# A nanobody against the helical face of a DUF4327 protein

The surface covered by this nanobody was a largely helical face of a DUF4327 domain-containing protein from Cyanobacteriota, where aromatic and aliphatic side chains lay between charged residues.

Target sequence: MKQQVVHPMFKLQTKVKSLVDSNILKPTDGIWKMAFLYGDQWKYWKKELKAYDFSMQDPVSELLAVEEWED

Starting nanobody (VHH): DVQLVESGGGLVQPGGSLRLSCAASGRTSSIHAMGWFRQAPGKEREFIGAIRVASGTIYYALSEYGRFTISRDNSKNTLYLQMNSLRPEDTAVYYCAAFELVTLPPPRLNEYWGQGTLVTVSS

Folding the sequences together gives this model.
Amino acid sequence: MKQQVVHPMFKLQTKVKSLVDSNILKPTDGIWKMAFLYGDQWKYWKKELKAYDFSMQDPVSELLAVEEWED
Amino acid sequence: DVQLVESGGGLVQPGGSLRLSCAASGRTSSIHAMGWFRQAPGKEREFIGAIRVASGTIYYALSEYGRFTISRDNSKNTLYLQMNSLRPEDTAVYYCAAFELVTLPPPRLNEYWGQGTLVTVSS
């Protein structure tokens, strides 16, 4: 059995999708709302989001639309 | 319900400083996080930063400039925004927001917003 390393942005994407499915986030919500929900981890996610050219004003749906993450 | 009242806005010269306050009242024990936003004329509302109420962890927007500092006085349920080295492009209505995470089904995030306080940076 192989252990697979999950891309960090896929982990974020999966968590965000769970929040949308639970109606805590809306697909149209700005990414900035994640800072409120993930405060303890925000410094890490802030760096990753910037590296992938996301803006705080971008809707969460744009984050969820990414199918593959490249290093 | 939760009520948020911003204060401390006004006219300030470029290079000046201003401290905004946001007093929270009502059912404040349920508030998960509080944050600051601003909206300049003709632009969309912009996130500045937030504090997680339980842990006190503070975080700022991706375009962090170091000129703004968030703090909170837990004993007064008051959130602060210290703004230094102000520039004309900082002219905006500044809003305070609070967020309540309801975990009982159906789970939801309740949002509470103040009416805003105007900051004008001009000669």

Target Trp32, Ala35, Phe36 and Leu37 formed a hydrophobic patch bordered by Lys33 and Asp40. All three binder CDRs and part of the framework met this face. Numbering is sequential along each chain and follows no antibody scheme.

All structures and binding changes described here were predicted by a computational model, and none was observed experimentally. Each candidate was made from, and compared with, the best design so far, called the template.

## The hydrophobic patch and its borders

The first candidate had threonine in place of Ser55 in CDR2 and methionine in place of Phe99 in CDR3. Ser55 had hydrogen-bonded to target Asp40, while Phe99 had rested against target Trp32 and Phe36. The pair was computed to be strongly favorable and became the template. Thr55 kept the hydrogen bond and added packing against Asp40, and Met99 lay on target Phe36 and Leu37. The extra methyl group or the more flexible chain may have improved the fit, but their effects were not separated.

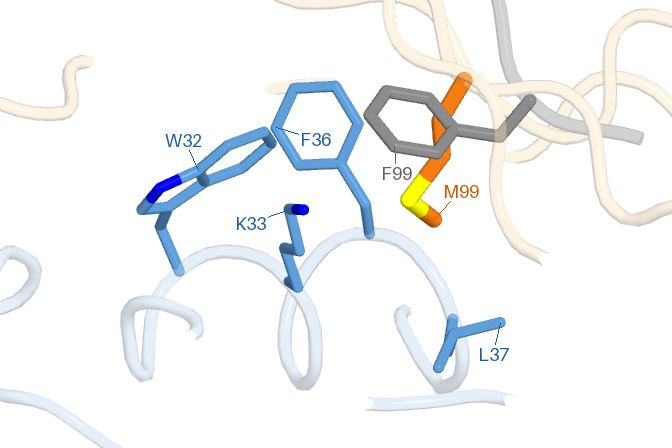
Methionine in place of Phe99 near target Trp32, Phe36 and Leu37, with the old side chain gray, the new one orange and target residues blue. These views use one predicted model apiece and draw its polar contacts as dashes; only those that persist from model to model count as bonds in the text.

Next came valine in place of His32 in CDR1 and tyrosine in place of Glu111 in CDR3. His32 had hydrogen-bonded to the target backbone at Phe36 and Leu37. Glu111 had formed a salt bridge with target Lys33, though close to the like-charged Asp29. The calculation strongly disfavored this candidate, which could not be placed reliably on the target. Removing both polar attachments was a plausible cause.

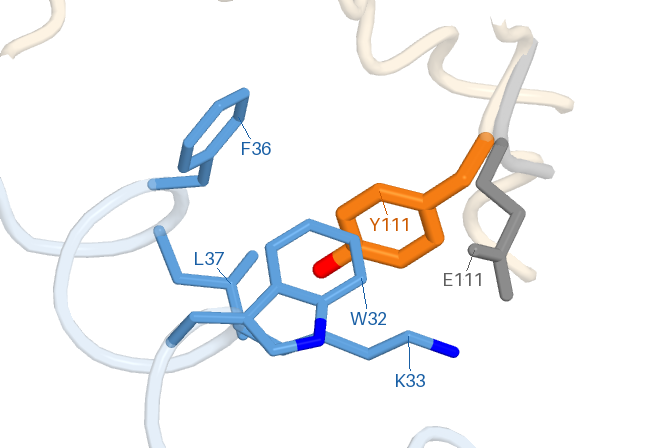
Tyrosine in place of Glu111, overlaid on the template's pose, beside target Trp32 and Lys33.

Tyrosine in place of Ala50 in CDR2 accompanied tryptophan in place of Arg108 in CDR3. Ala50 had touched target Phe36, and Arg108 had only grazed target Ile24. These edits were expected to hurt greatly. No dependable complex emerged, perhaps because one or both rigid rings were hard to accommodate.

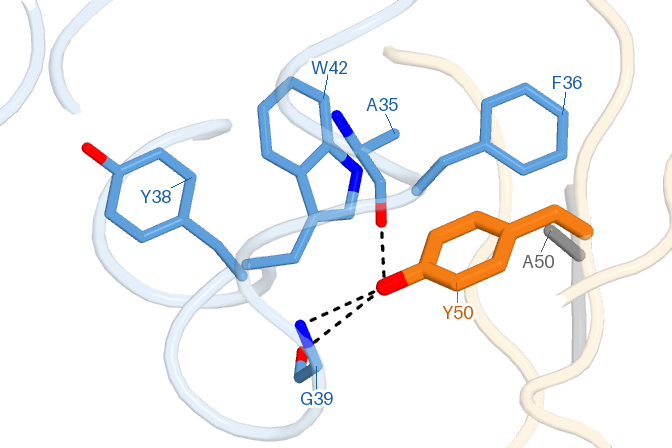
Tyrosine in place of Ala50, near target Ala35, Phe36 and Trp42.

Another candidate put valine in place of both Ala33 in CDR1 and Ala50, each of which had contacted target Phe36. The result was computed to be highly unfavorable, and the binding geometry was uncertain. Branching next to the backbone may have crowded the target ring from either position.

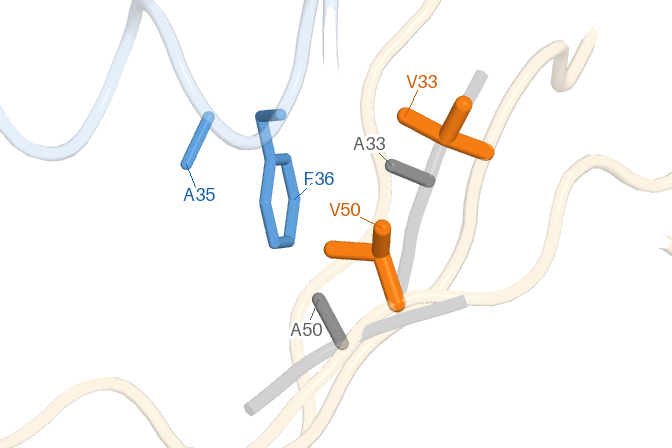
Valines in place of Ala33 and Ala50, with target Ala35 and Phe36.

Serine in place of Met99 shortened the side chain lying on target Phe36 and Leu37. This lone edit was heavily disfavored by the calculation. Ser99 still reached Phe36 but lost Leu37, suggesting that the position needed a sizeable nonpolar group to cover the patch.

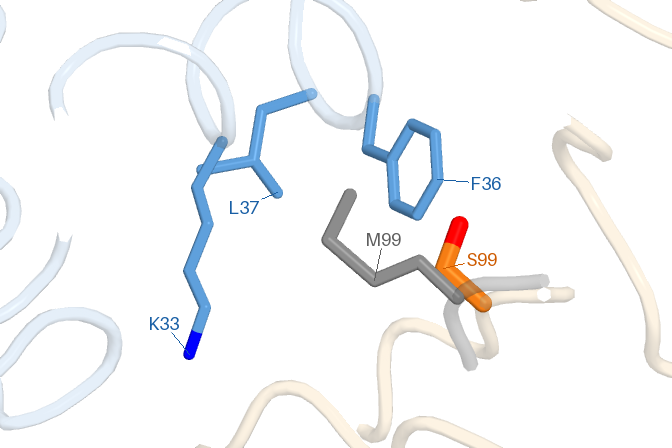
Serine in place of Met99, beside target Lys33, Phe36 and Leu37.

## CDR2 near target Gly39, and the neighboring loops

Methionine in place of Arg52 was paired with valine in place of Tyr59, both in CDR2. Arg52 had made marginal contact with target Leu37 and Asp40. Tyr59 had lain against target Ala35, Gly39 and Trp42, hydrogen-bonding to the Ala35 backbone. The calculation favored the pair, and both edits were carried forward. Met52 settled against target Phe36 and Gly39, while Val59 kept the tyrosine's packing partners without its hydrogen bond. Better nonpolar contact may have outweighed that loss.

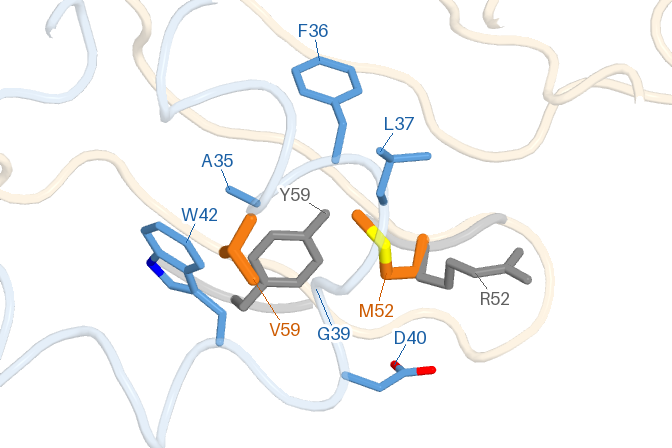
Methionine in place of Arg52 and valine in place of Tyr59, with target Ala35, Phe36, Gly39 and Trp42.

The following candidate had isoleucine in place of Met52, the contact for target Phe36 and Gly39, and tyrosine in place of CDR3 Pro107, which had touched target Ile24. It was expected to hurt binding. Both new residues kept the same partners, so the contacts offered no clear explanation.

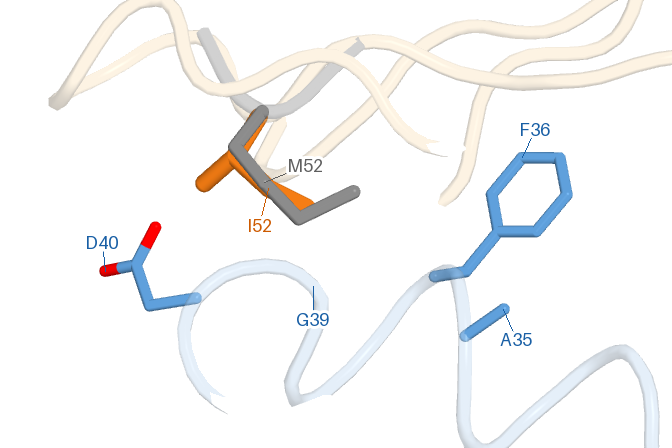
Isoleucine in place of Met52, near target Phe36 and Gly39.

In CDR1, tryptophan went in place of His32 and isoleucine in place of Gly35. The histidine had bonded to the target backbone, and the glycine had sat just within reach of target Phe36. Together the edits were computed to be very unfavorable. The model found no trustworthy arrangement, possibly because the added bulk kept the loop from approaching closely.

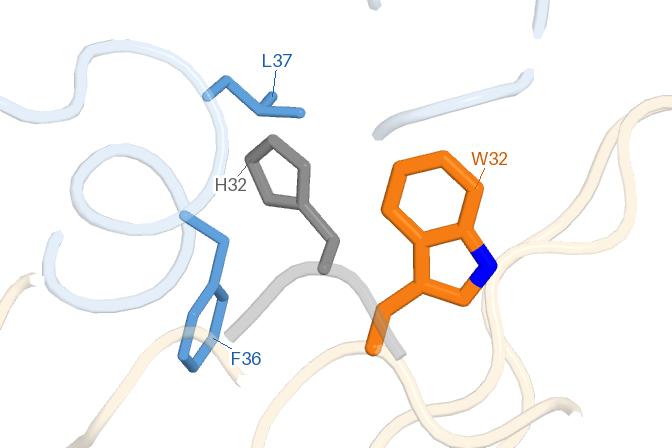
Tryptophan in place of His32, beside target Phe36 and Leu37.

Leucine was then put in place of both Met52 and Val59, which between them had covered target Ala35, Phe36, Gly39 and Trp42. This candidate was disfavored by the calculation. Leu59 held its contacts, but Leu52 missed Phe36, and binder His32 and Thr55 lost hydrogen bonds to target Leu37 and Asp40, respectively. These losses apparently outweighed gains elsewhere, including a salt bridge from binder Glu64 to target Lys50.

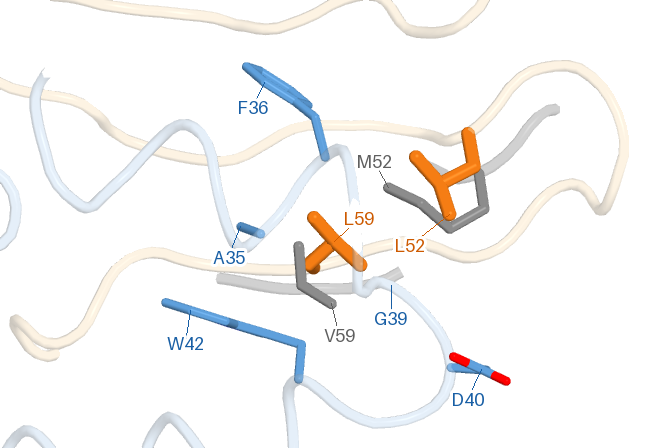
Leucines in place of Met52 and Val59, with target Ala35, Phe36, Gly39 and Trp42.

## The loops around target Ile24, Phe36 and Leu37

Arginine in place of both Leu101 and Leu109 altered CDR3 where it had leaned on target Ile24 and Leu37, respectively. The change was expected to hurt severely, and it left the nanobody without a well-defined placement. Positive charges probably suited this nonpolar surface poorly, particularly with target Lys33 nearby.

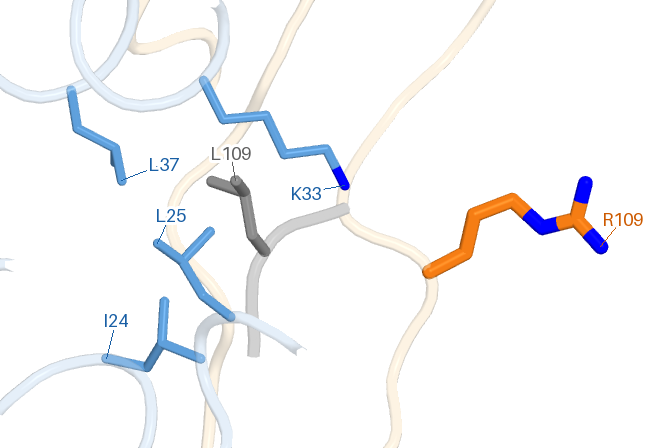
Arginine in place of Leu109, overlaid on the template's pose, near target Ile24, Lys33 and Leu37.

Phenylalanine in place of Gly35 came with histidine in place of Arg108. The old residues had only brushed target Phe36 and Ile24, respectively. The calculation strongly disfavored the combination and gave no reliable complex. There may have been no room for a ring at binder position 35, although the histidine could also have contributed.

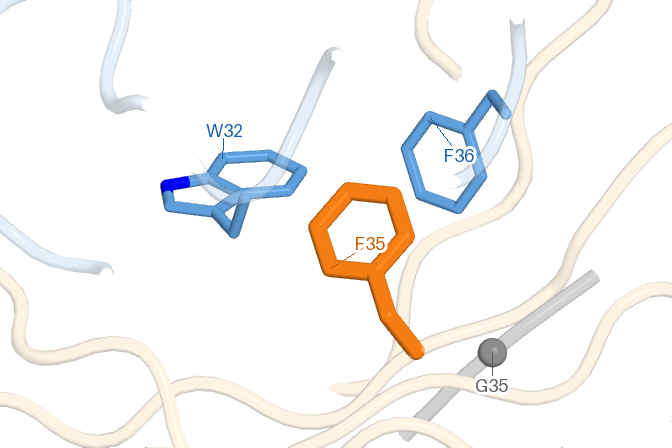
Phenylalanine in place of Gly35, beside target Trp32 and Phe36.

Tyrosine in place of His32, the backbone partner of target Phe36 and Leu37, was combined with threonine in place of Met52, which had covered target Phe36 and Gly39. This was computed to be markedly unfavorable. Tyr32 lay against Phe36 and Leu37 but hydrogen-bonded only to the latter, and Thr52 scarcely reached the methionine's partners. Either the missing bond or the thinner packing could have been responsible.

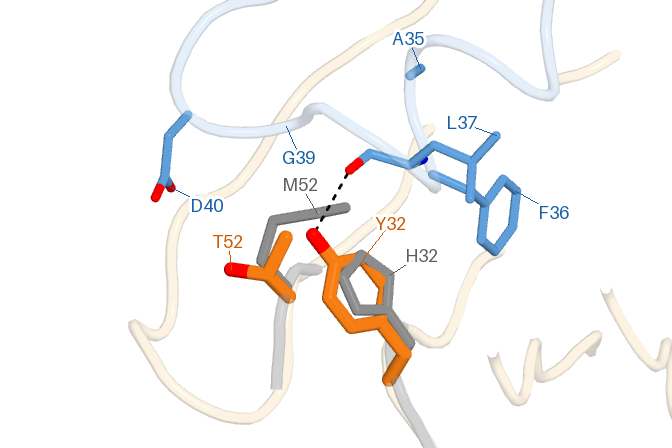
Tyrosine in place of His32 and threonine in place of Met52, with target Phe36, Leu37 and Gly39.

## Along the target helix from Trp32 to Leu37

Tyrosine in place of Glu111, the salt-bridge partner of target Lys33, was next tried alone. The edit was expected to hurt. Tyr111 rested on target Trp32 and Lys33, but that packing seemingly did not repay the lost charge pairing.

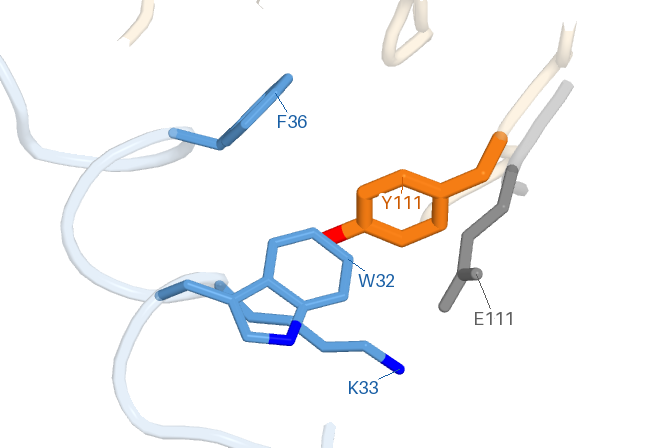
Tyrosine in place of Glu111, near target Trp32, Lys33 and Phe36.

Methionine in place of Ala50 lengthened a side chain that had touched target Phe36. It was computed to be favorable and joined the template. Met50 reached target Ala35 as well as Phe36, and binder Phe47 gained a backbone hydrogen bond to target Gln57, although Met52 gave up its Phe36 contact. A flexible, unbranched chain may have fitted where tyrosine or valine could not, but those had been tried only alongside other edits.

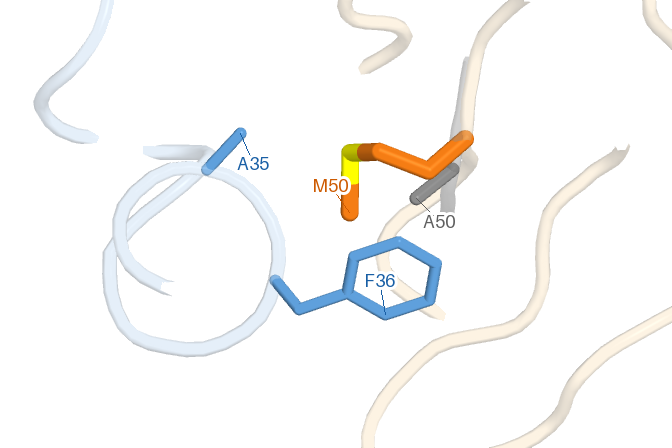
Methionine in place of Ala50, beside target Ala35 and Phe36.

Tryptophan in place of Ala33 enlarged another small residue in contact with target Phe36. The calculation disfavored it by a wide margin, and no convincing bound structure resulted. In keeping with the earlier valine candidate, the site probably had little spare room.

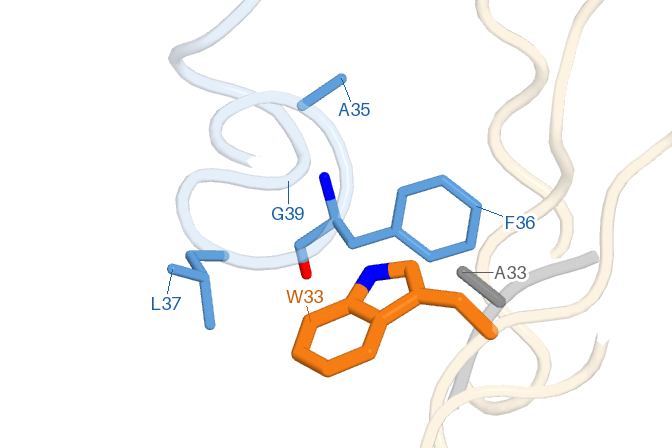
Tryptophan in place of Ala33, with target Ala35, Phe36 and Leu37.

On the template carrying Met50, tyrosine was again put in place of Glu111, which had still paired with target Lys33. Here it was computed to be strongly unfavorable, with the nanobody's position left unresolved. Loss of the salt bridge remained the likely cause, though the contacts did not explain the larger penalty.

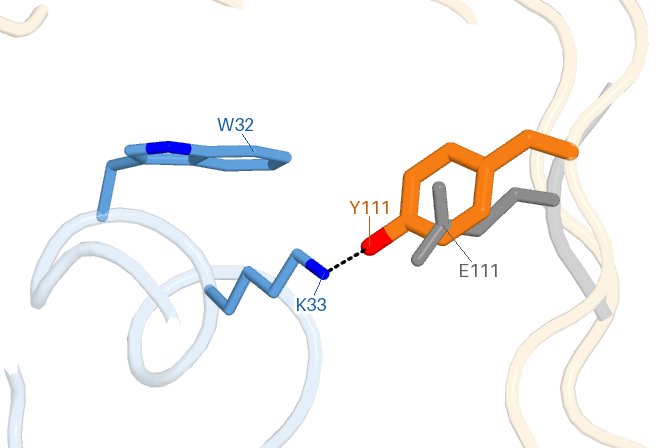
Tyrosine in place of Glu111, beside target Trp32 and Lys33.

Threonine in place of Gly35 was joined by glutamine in place of Leu109. The glycine had skimmed target Phe36, and the leucine had rested on target Leu37. The pair was expected to hurt greatly, and its binding mode could not be settled. Crowding at binder position 35, weaker hydrophobic contact at 109, or both may have been the cause.

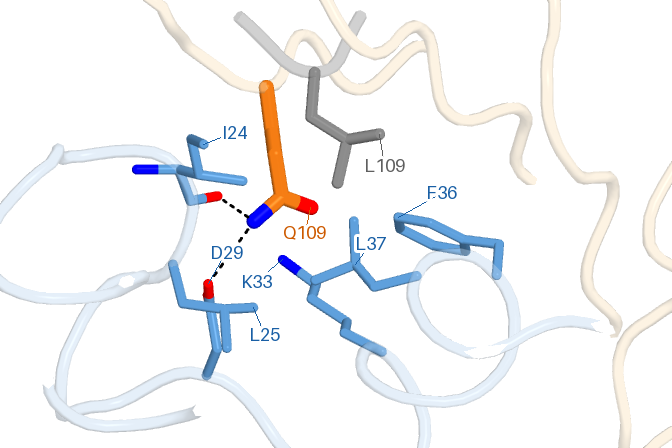
Glutamine in place of Leu109, near target Ile24, Lys33 and Leu37.

## The interface as a whole

The best design was the template carrying Met50, Met52, Thr55, Val59 and Met99, which the calculation strongly favored over the starting nanobody.

Final sequence: DVQLVESGGGLVQPGGSLRLSCAASGRTSSIHAMGWFRQAPGKEREFIGMIMVATGTIVYALSEYGRFTISRDNSKNTLYLQMNSLRPEDTAVYYCAAMELVTLPPPRLNEYWGQGTLVTVSS

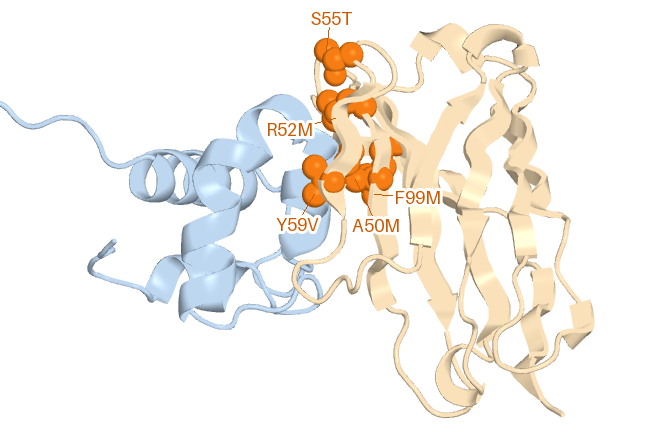
The final complex, with the target pale blue, the binder pale orange and side chains that differ from the start shown as orange spheres.

The predictions favored a close nonpolar enclosure of target Phe36, built from binder Ala33, Met50, Met99 and the framework residues Phe37 and Phe47. Single edits supported methionine over alanine at 50 and over serine at 99. Binder Met52 and Val59, favored as a pair, extended the cover toward target Gly39 and Trp42. Binder Leu101 and Leu109 covered target Leu37, while framework Leu62 met target Leu49, Phe54 and Met56.

Around that core, the predictions favored specific polar partners: binder His32 for the target backbone at Phe36 and Leu37, binder Thr55 and Thr57 for target Asp40, and the negative charge of binder Glu111 for target Lys33.

The clearest things to avoid in the binder, by these predictions, were tryptophan at 33, serine at 99 and tyrosine at 111. Paired edits also argued, less directly, against replacing His32, enlarging Gly35, putting branched side chains at 50 or 52, and making the CDR3 leucines polar or charged.